Antibody variants against a putative quinol monooxygenase

The surface covered by this antibody Fv lay on a putative quinol monooxygenase from Bacillaceae. It ran along a largely polar helix, through an acidic loop and onto a strand, with a second helical patch nearby. The structures and binding effects described here came from computational prediction, and none was measured.

Target sequence: MGPVIITAVLKAKQGNEQKLYEELIKVASASQQEEGCTQYRLHQSIEDGGLFVLYESYRDEESLQLHIDSPHYKGYRETIQHLIETREVHKLGQII

Starting design: VH: QVQLQESGPGLVKPSQTLSLTCSFSGFSLTEYSTGVGWIRQPSGKGLEWLAYIIQQGYKLYNPSLKSRLTISKDTSKNQVSLKITSVTAADTAVYFCARLKKGAFRYWGQGTLVTVSS VL: DIQMTQSTSSLSASVGDRVTITCRASQRIDKALAWYQQKPGKAVKLLIYYASKLHSGVPSRFSGSGSGTDYTLTISSLQQEDFATYFCQQGYSEESTFGQGTKLEIK

Predicted complex (target, then binder):
């Protein structure tokens, strides 16, 4: 099985940009410590400071499931639901 | 060969600030998922994690001590520092720094004893 | 916070014995578990990470197992240099926590 890739696009509600940034730094830092998380990268749009993109790579499906079950992921999801206007998530298989 | 070495004051008076420095070689804080943490051990007691700092400067503190702790790094010097304010006799311990990677402290320094005494 | 419990604080054994040390987490930690060895006056040494992976340079007589909340460290044939205190540690949550330690003594 190849790696499992997650791309998440998050748009902050107006006025919540800094708070969302802080929560994303927190979850990214904790996720990078997971044995099965091989990459976790946070990006902010150059043209829209309220738009963030996460690129995540997990060794396998089990590793992704451990991430979803983690306290840091659950805390992040609970906290951000009140901060974001939209959230778009894609689970991807690596082709090359 | 990863090496870490702690340096500290040896003796600190109550209410003062304890300052510790970890100097390391064989790795860089620019490496993915790499950090340096501080752990202490009072005489005859167990290990208590204090703080760590990871790549990009994200810091995490033991919640029971957070108000008194400050961790910082100097990436160009391969150093990590810890300050503990308002020390008491309860802060007397051997202090270790250790390389954190993927949730485990992979390599440890020899430790430095700090005694808080009037 | 996740509490780590080592139910045995002290254990006596002889050279050549098979020794098992246990560690229990207060909640599931999904193999994010490490074992450390500490001898008096010496630096702490990592033995096992991710529940069962042997750290570089650690003798093969050391092994780890477990999942969920229950983990064990096994020394298959105890050597003189293995008398030490052993700590478990979870790296699953943001805050790291250690067990109280198990001191392995000469019988």
């Amino acid at each position: 099985m190849g790696p499992v890739i997650i791309t998440a696009v998050l748009k902050a509600k107006q006025g919540n940009e800094q708070k969302l940034y802080e929560e994303l730094i927190k979850v990214a830092s904790a996720s990078q410590q997971e044995e099965g998380c091989t990459q976790y990268r946070l990006h902010q749009s150059i043209e829209d400071g309220g738009l963030f993109v996460l690129y995540e790579s997990y060794r396998d499906e089990e590793s992704l499931q451990l991430h979803i079950d983690s306290p840091h992921y659950k805390g992040y999801r609970e906290t951000i639901q009140h901060l974001i206007e939209t959230r778009e998530v894609h689970k991807l298989g690596q082709i090359i | 060969q990863v090496q870490l070495q702690e340096s500290g004051p040896g003796l600190v008076k109550p209410s003062q600030t304890l300052s510790l420095t970890c100097s390391f070689s064989g790795f860089s804080l620019t490496e993915y998922s790499t950090g340096v943490g501080w752990i202490r051990q009072p005489s005859g007691k167990g290990l208590e994690w204090l703080a760590y700092i990871i790549q990009q400067g994200y810091k995490l503190y033991n919640p029971s001590l957070k108000s008194r702790l400050t961790i910082s790094k100097d990436t160009s010097k391969n150093q990590v520092s810890l300050k503990i304010t308002s020390v008491t006799a309860a802060d007397t311990a051997v202090y270790f720094c250790a390389r954190l990677k993927k949730g485990a402290f992979r390599y440890w320094g020899q430790g430095t004893l700090v005694t808080v005494s009037s | 916070d996740i509490q780590m419990t080592q139910s045995t604080s002290s254990l006596s054994a002889s050279v050549g014995d098979r020794v098992t040390i246990t560690c229990r987490a207060s909640q599931r930690i999904d193999k994010a578990l490490a074992w450390y060895q500490q001898k008096p006056g010496k630096a702490v040494k990592l033995l096992i990470y991710y529940a069962s992976k042997l750290h570089s340079g650690v003798p093969s007589r050391f092994s780890g197992s477990g999942s969920g909340t229950d983990y064990t460290l096994t020394i298959s044939s105890l050597q003189q240099e293995d008398f030490a205190t052993y700590f478990c540690q979870q790296g699953y949550s943001e805050e790291s926590t250690f067990g109280q330690g198990t001191k392995l003594e000469i019988k």

Residues are numbered sequentially along each chain, without an antibody numbering scheme. Antibody residues are labelled heavy or light. Each variant was built on and compared with the working design, meaning the best one up to that point, which at first was the starting design.

1. Heavy K102V replaced a CDR-H3 lysine that hydrogen-bonded to the backbone of target Q32, E34 and C37, lay against E34, and bonded to Q33 through its own backbone. Predicted binding was reduced, and the lysine stayed. The variant could not be placed reliably on the target. A short, nonpolar valine presumably could not stand in for an amino group reaching out to backbone carbonyls.

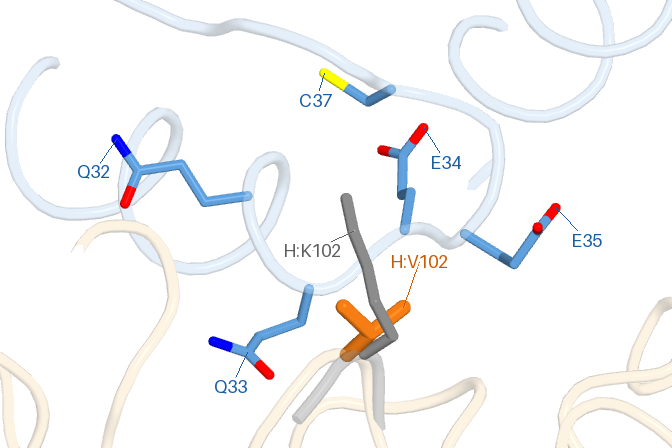
Heavy K102V beside target Q32, Q33, E34, E35 and C37, with the old side chain gray, the new one orange and target residues blue. These views use one predicted model apiece and draw its polar contacts as dashes; some don't hold up in repeat predictions, and the text doesn't count them.

2. Light Y50R put arginine in place of a CDR-L2 tyrosine that rested on target E35. The predicted effect was negative, so the tyrosine was kept. No dependable bound structure emerged. Although arginine can pair with glutamate, light K53 already formed a salt bridge with target E35, and the ring's packing may have been worth more than another positive charge.

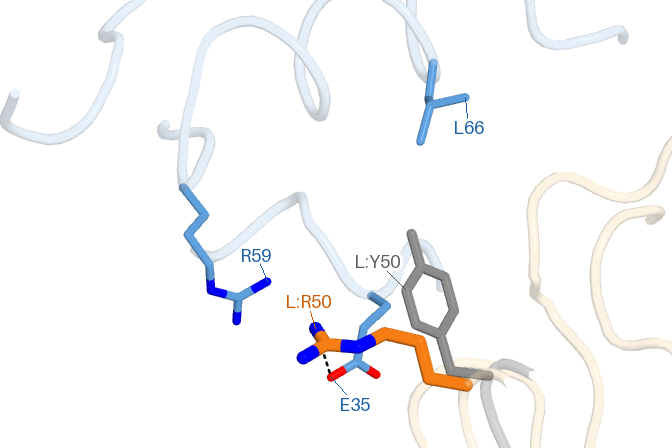
Light Y50R with target E35, R59 and L66.

3. Heavy Y32N changed a CDR-H1 tyrosine that lay across target Q32, T38 and Q39 and hydrogen-bonded to the backbone of Q39 and Y40. The substitution was predicted to impair binding and was dropped. Asparagine only grazed target Q32. Though able to form hydrogen bonds, it was probably too short to reach the strand.

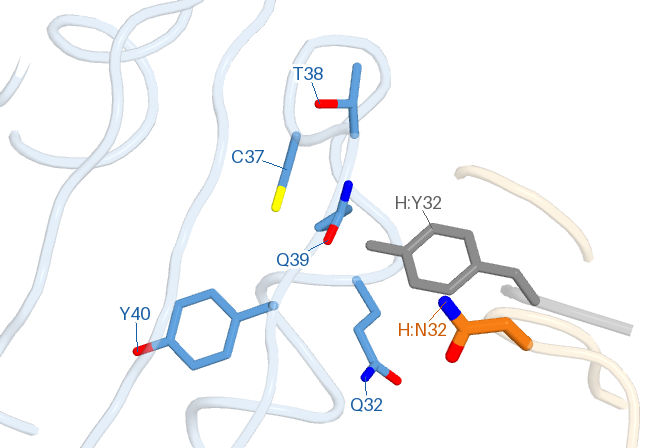
Heavy Y32N with target Q32, C37, T38, Q39 and Y40.

4. Heavy Y32A cut the same tyrosine, which bridged the target's helix and strand, back to a methyl group. Predicted binding was reduced, and the working design stood. The modelled complex was too uncertain for contacts to be read, but removing both the ring's surface and its hydroxyl was the likely cost.

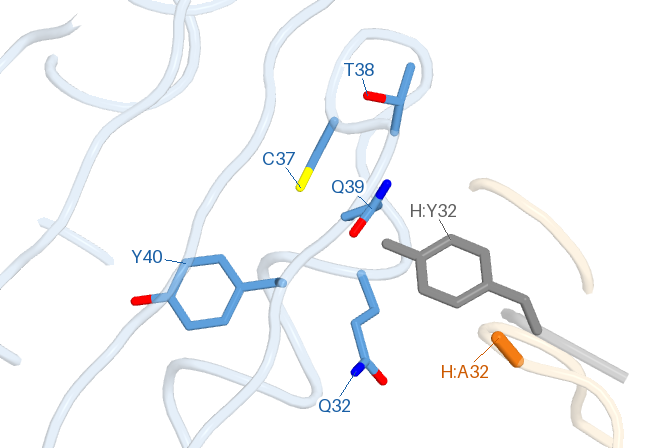
Heavy Y32A near target Q32 and C37 through Y40.

5. Heavy Y58N exchanged a CDR-H2 tyrosine, which leaned on target K26 and S29, for a small amide. Predicted binding was essentially unchanged, and the substitution was not adopted. Asparagine still met target S29 but no longer packed against K26, suggesting that the latter contact contributed little in this design.

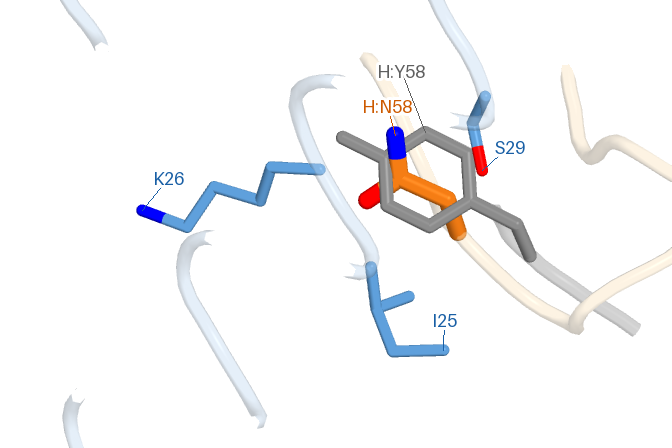
Heavy Y58N with target I25, K26 and S29.

6. Light Y92F removed the hydroxyl from a CDR-L3 tyrosine that hydrogen-bonded to the backbone of target D69 and sat against P71. The predicted effect was about neutral, and tyrosine remained. Phenylalanine preserved the proline contact without the hydrogen bond. That bond apparently added little, as is common where water can satisfy the same groups.

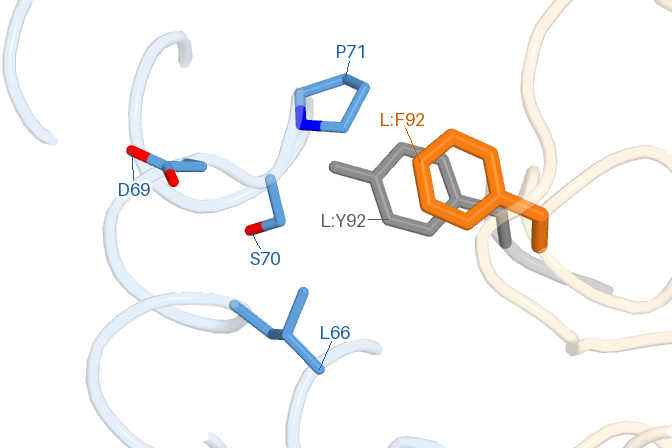
Light Y92F with target L66, D69, S70 and P71.

7. Light E94D shortened a CDR-L3 glutamate that only brushed target K26, A30 and H72. Predicted binding stayed about the same, as did the working design. Aspartate made the same glancing contacts and carried the same charge, so the target probably encountered little difference.

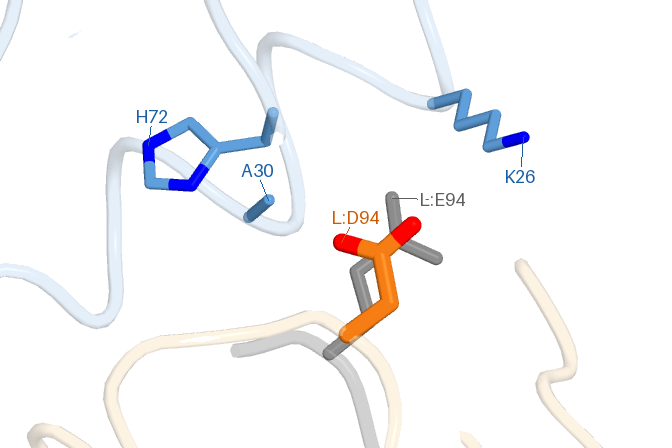
Light E94D with target K26, A30 and H72.

8. Heavy Y32S substituted serine for the tyrosine that covered target Q32, T38 and Q39 and bonded to the strand's backbone. It was predicted to impair binding and was set aside. No binding arrangement could be assigned with confidence. Together with the asparagine and alanine variants, this suggested that the position needed size and reach, which a hydroxyl on a short side chain could not supply.

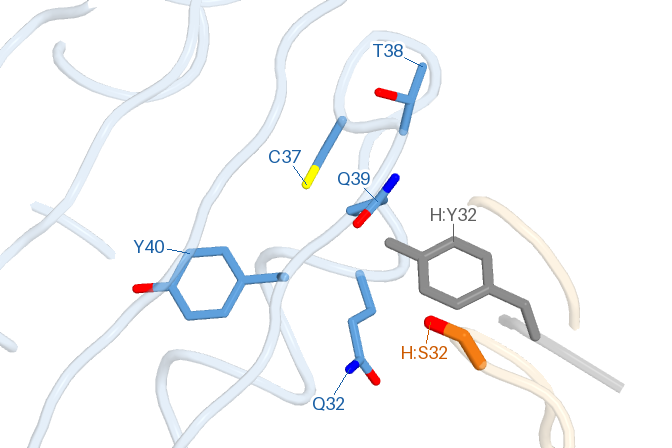
Heavy Y32S beside target Q32 and C37 through Y40.

9. Heavy Y32F, S33L and G57D were combined with light H55Y. Heavy Y32 bonded to the target's strand, and heavy S33 touched target Q32 and hydrogen-bonded to its backbone and to Q33. Heavy G57 in CDR-H2 and light H55 in CDR-L2 had no consistent target contact. Predicted binding was greatly reduced, and none was kept. The variant's position on the target was unresolved. Losing both CDR-H1 hydroxyls was a plausible cause, but no single substitution could be blamed.

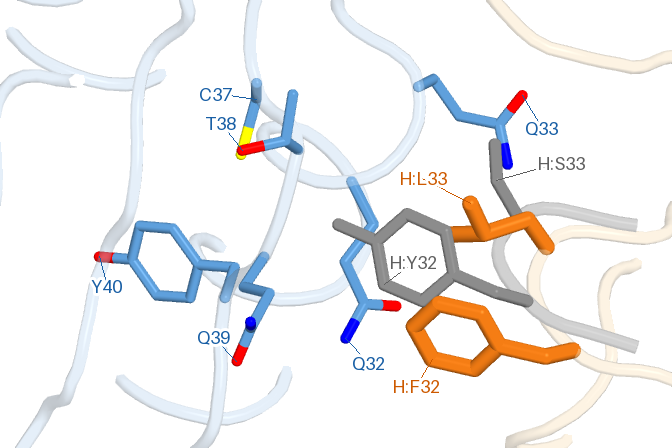
Heavy Y32F and S33L with target Q32, Q33 and C37 through Y40.

10. Heavy I54N replaced a CDR-H2 isoleucine that made only marginal contact with target S29 and Q33. The predicted effect was strongly positive, and this variant became the working design. Asparagine hydrogen-bonded to target S29, while packing was lost between heavy Y32 and target T38 and between heavy K102 and target E34. An amide of similar size probably suited this polar helix face better than a hydrocarbon that offered the serine no partner.

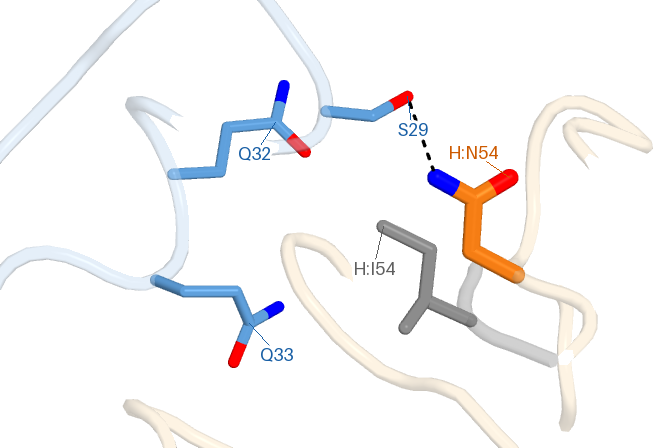
Heavy I54N with target S29, Q32 and Q33.

11. Heavy Y58Q altered a tyrosine that now lay against target I25 as well as K26 and S29. Predicted binding was sharply reduced, and tyrosine was retained. Glutamine merely skimmed target K26 and S29. Since asparagine had been tolerated here earlier, the ring may have mattered more once heavy N54 was present, although the two amides were never compared in the same design.

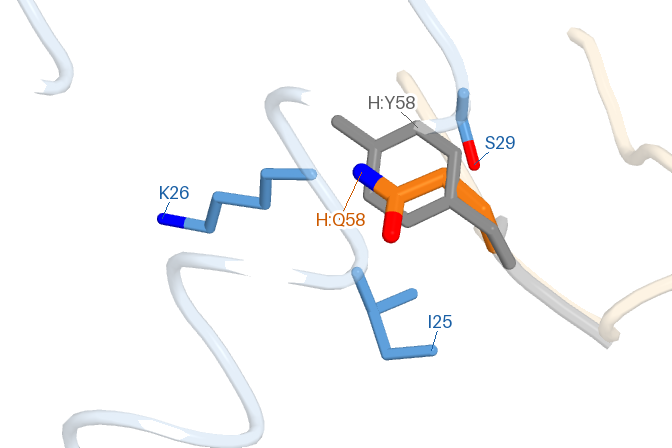
Heavy Y58Q beside target I25, K26 and S29.

12. Heavy Y58L came with heavy K101T, K102N and G103H in CDR-H3. Heavy Y58 covered target I25, K26 and S29, and heavy K101 just reached target Q33. Heavy K102 bonded to the target's backbone around the loop, and both it and heavy G103 used their own backbones to hold target Q33. The set was predicted to impair binding severely and was discarded. No trustworthy complex was obtained. Shortening the lysine or crowding the glycine's place could have disturbed the hydrogen bonds, but the effects were not separable.

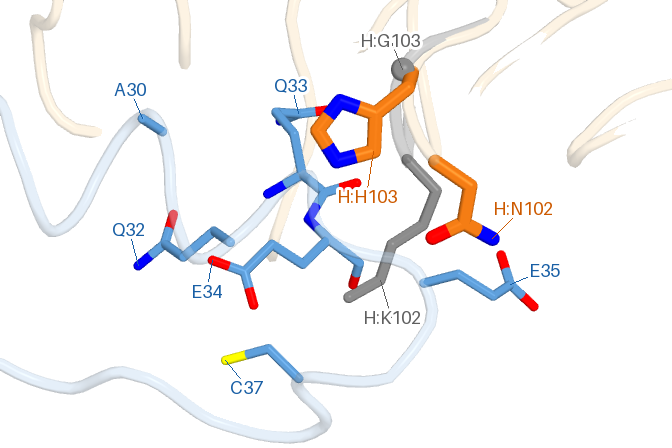
Heavy K102N and G103H, overlaid on the earlier design's pose, with target A30, Q32 through E35 and C37.

13. Heavy Q55F and Y58L were joined by light D30E and Y92R. In CDR-H2, heavy Q55 hydrogen-bonded to target Q32 and heavy Y58 covered target I25, K26 and S29. Light D30 in CDR-L1 touched target L66, and light Y92 touched target P71. The predicted effect was negative, and none was carried forward. Phenylalanine packed against target Q32 without a hydrogen bond, leucine kept I25 and S29, and glutamate kept L66. Arginine bonded to the backbone of target L66 and lay along S70 and P71. Heavy S33 also lost its bond to the backbone of target Q32. The heavy-chain losses may together have outweighed the new light-chain contacts.

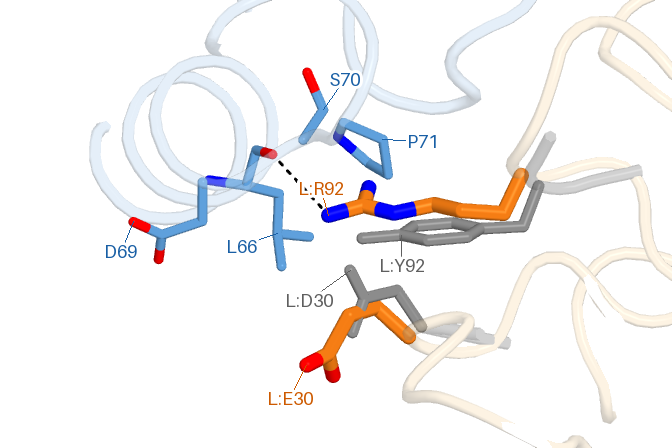
Light Y92R and D30E with target L66, D69, S70 and P71.

14. Heavy K102Q put a neutral amide in place of the lysine that bonded to the backbone of target Q32, E34 and C37 and also held Q33. Predicted binding was reduced, so lysine stayed. Only the bond from the residue's own backbone to target Q33 survived. Taken with the valine variant, this implied that the site favored lysine's length and positive charge, and that polarity alone was insufficient.

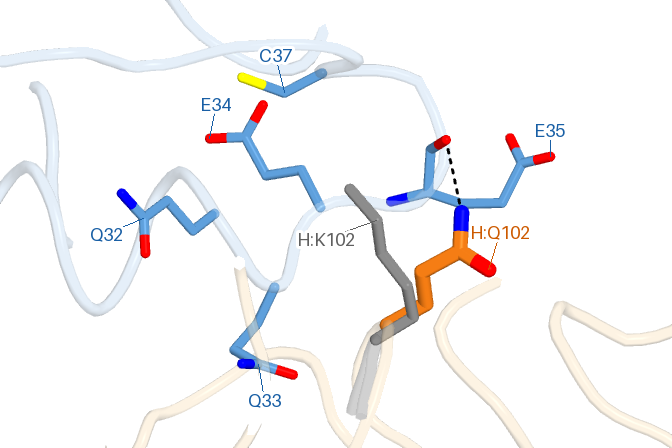
Heavy K102Q with target Q32 through E35 and C37.

15. Light E94L swapped the CDR-L3 glutamate, by now resting on target A30, for leucine. It was predicted to improve binding and entered the working design. Leucine contacted both target S29 and A30. Elsewhere, heavy Q56 gained packing against target I25, and heavy S33 packed against target Q32 while losing its bond to that residue's backbone. A nonpolar side chain probably matched the alanine's methyl group and avoided the cost of partly burying a charge.

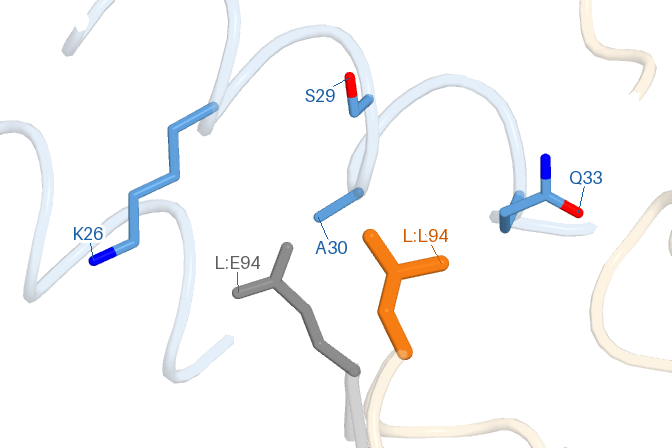
Light E94L with target K26, S29, A30 and Q33.

16. Heavy Y32H, Y58D and G103D were made together with light Y49W. Heavy Y32 lay on target Q32, Q39 and R41 and bonded to the backbone of Y40. Heavy Y58 covered target I25, K26 and S29, heavy G103 bonded to target Q33, and light Y49, a framework residue, scarcely reached target E35. The predicted effect was strongly negative, and all were dropped. The bound geometry remained uncertain. Replacing two interface tyrosines while adding acids near an acidic loop may have been responsible, though individual contributions were unknown.

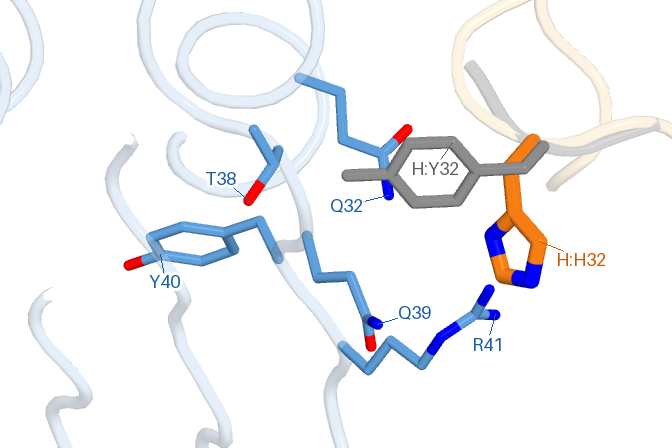
Heavy Y32H, overlaid on the earlier design's pose, with target Q32 and T38 through R41.

17. Heavy S33D, Q56L and L100M were combined with light D30S. Heavy S33 touched target Q32 and bonded through its backbone to Q33. Heavy Q56 in CDR-H2 met target I25, heavy L100 in CDR-H3 met target Q33, and light D30 met target L66. Predicted binding was improved, and all four passed into the working design. The new heavy-chain residues kept their predecessors' contacts, while light S30 only grazed target L66, so the contacts did not explain the gain. Leucine may have been a better nonpolar partner for target I25, but no variant tested it alone.

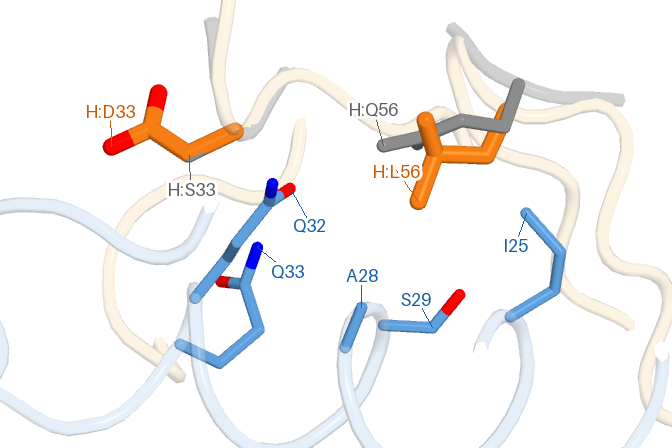
Heavy Q56L and S33D with target I25, A28, S29, Q32 and Q33.

18. Light L94H replaced the leucine that sat against target S29 and A30. The substitution was predicted to impair binding, and leucine was kept. Histidine retained only the contact with target A30, and heavy M100 no longer packed against target Q33. The rigid, more polar ring probably fitted this part of the helix less closely.

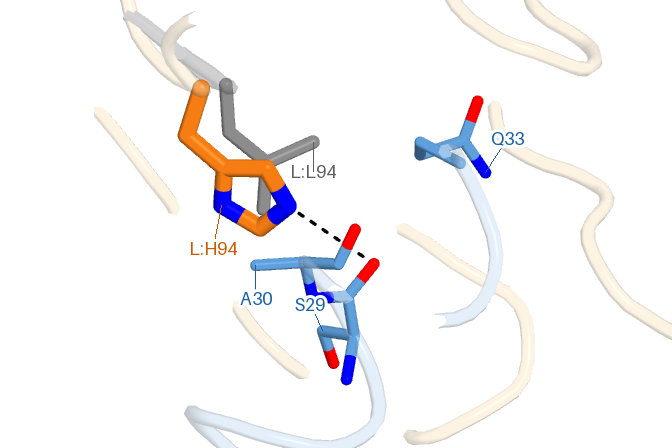
Light L94H with target S29, A30 and Q33.

The best design overall was variant 17, which carried heavy S33D, I54N, Q56L and L100M with light D30S and E94L. Its predicted binding was greatly improved over the start, and its interface was modelled with confidence.

Final design: VH: QVQLQESGPGLVKPSQTLSLTCSFSGFSLTEYDTGVGWIRQPSGKGLEWLAYINQLGYKLYNPSLKSRLTISKDTSKNQVSLKITSVTAADTAVYFCARMKKGAFRYWGQGTLVTVSS VL: DIQMTQSTSSLSASVGDRVTITCRASQRISKALAWYQQKPGKAVKLLIYYASKLHSGVPSRFSGSGSGTDYTLTISSLQQEDFATYFCQQGYSLESTFGQGTKLEIK

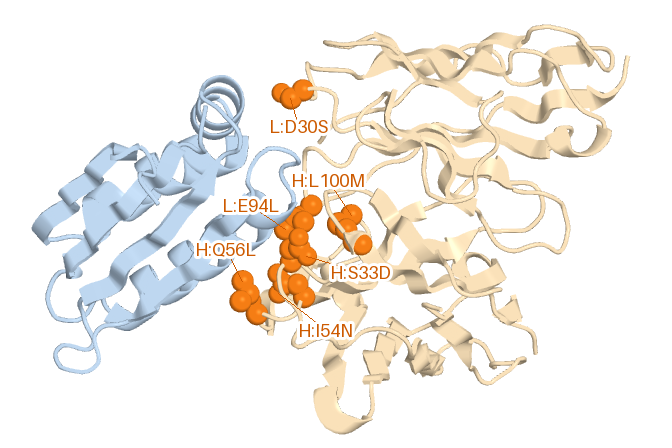
The final complex, with the target pale blue, the antibody pale orange and side chains that differ from the start as orange spheres.

The predictions favored a binder that gripped the target's helix from I25 to Q33 and reached the backbone of the adjoining loop and strand. That reach came from tyrosine at heavy 32 and a long, positive lysine at heavy 102. On the helix, they favored a small hydrogen-bonding amide at heavy 54 facing target S29, a tyrosine ring at heavy 58 once that amide was present, and a nonpolar leucine at light 94 over target S29 and A30. Beside target E35, tyrosine was preferred to arginine at light 50. Heavy D33, L56 and M100 with light S30 were supported only as a group, while the hydroxyl of light Y92 appeared dispensable.

The predictions argued against small residues at heavy 32, valine or glutamine at heavy 102, and acids or histidine at light 94. They also gave no reason to enlarge heavy G103, whose backbone held target Q33, although it was changed only alongside other positions.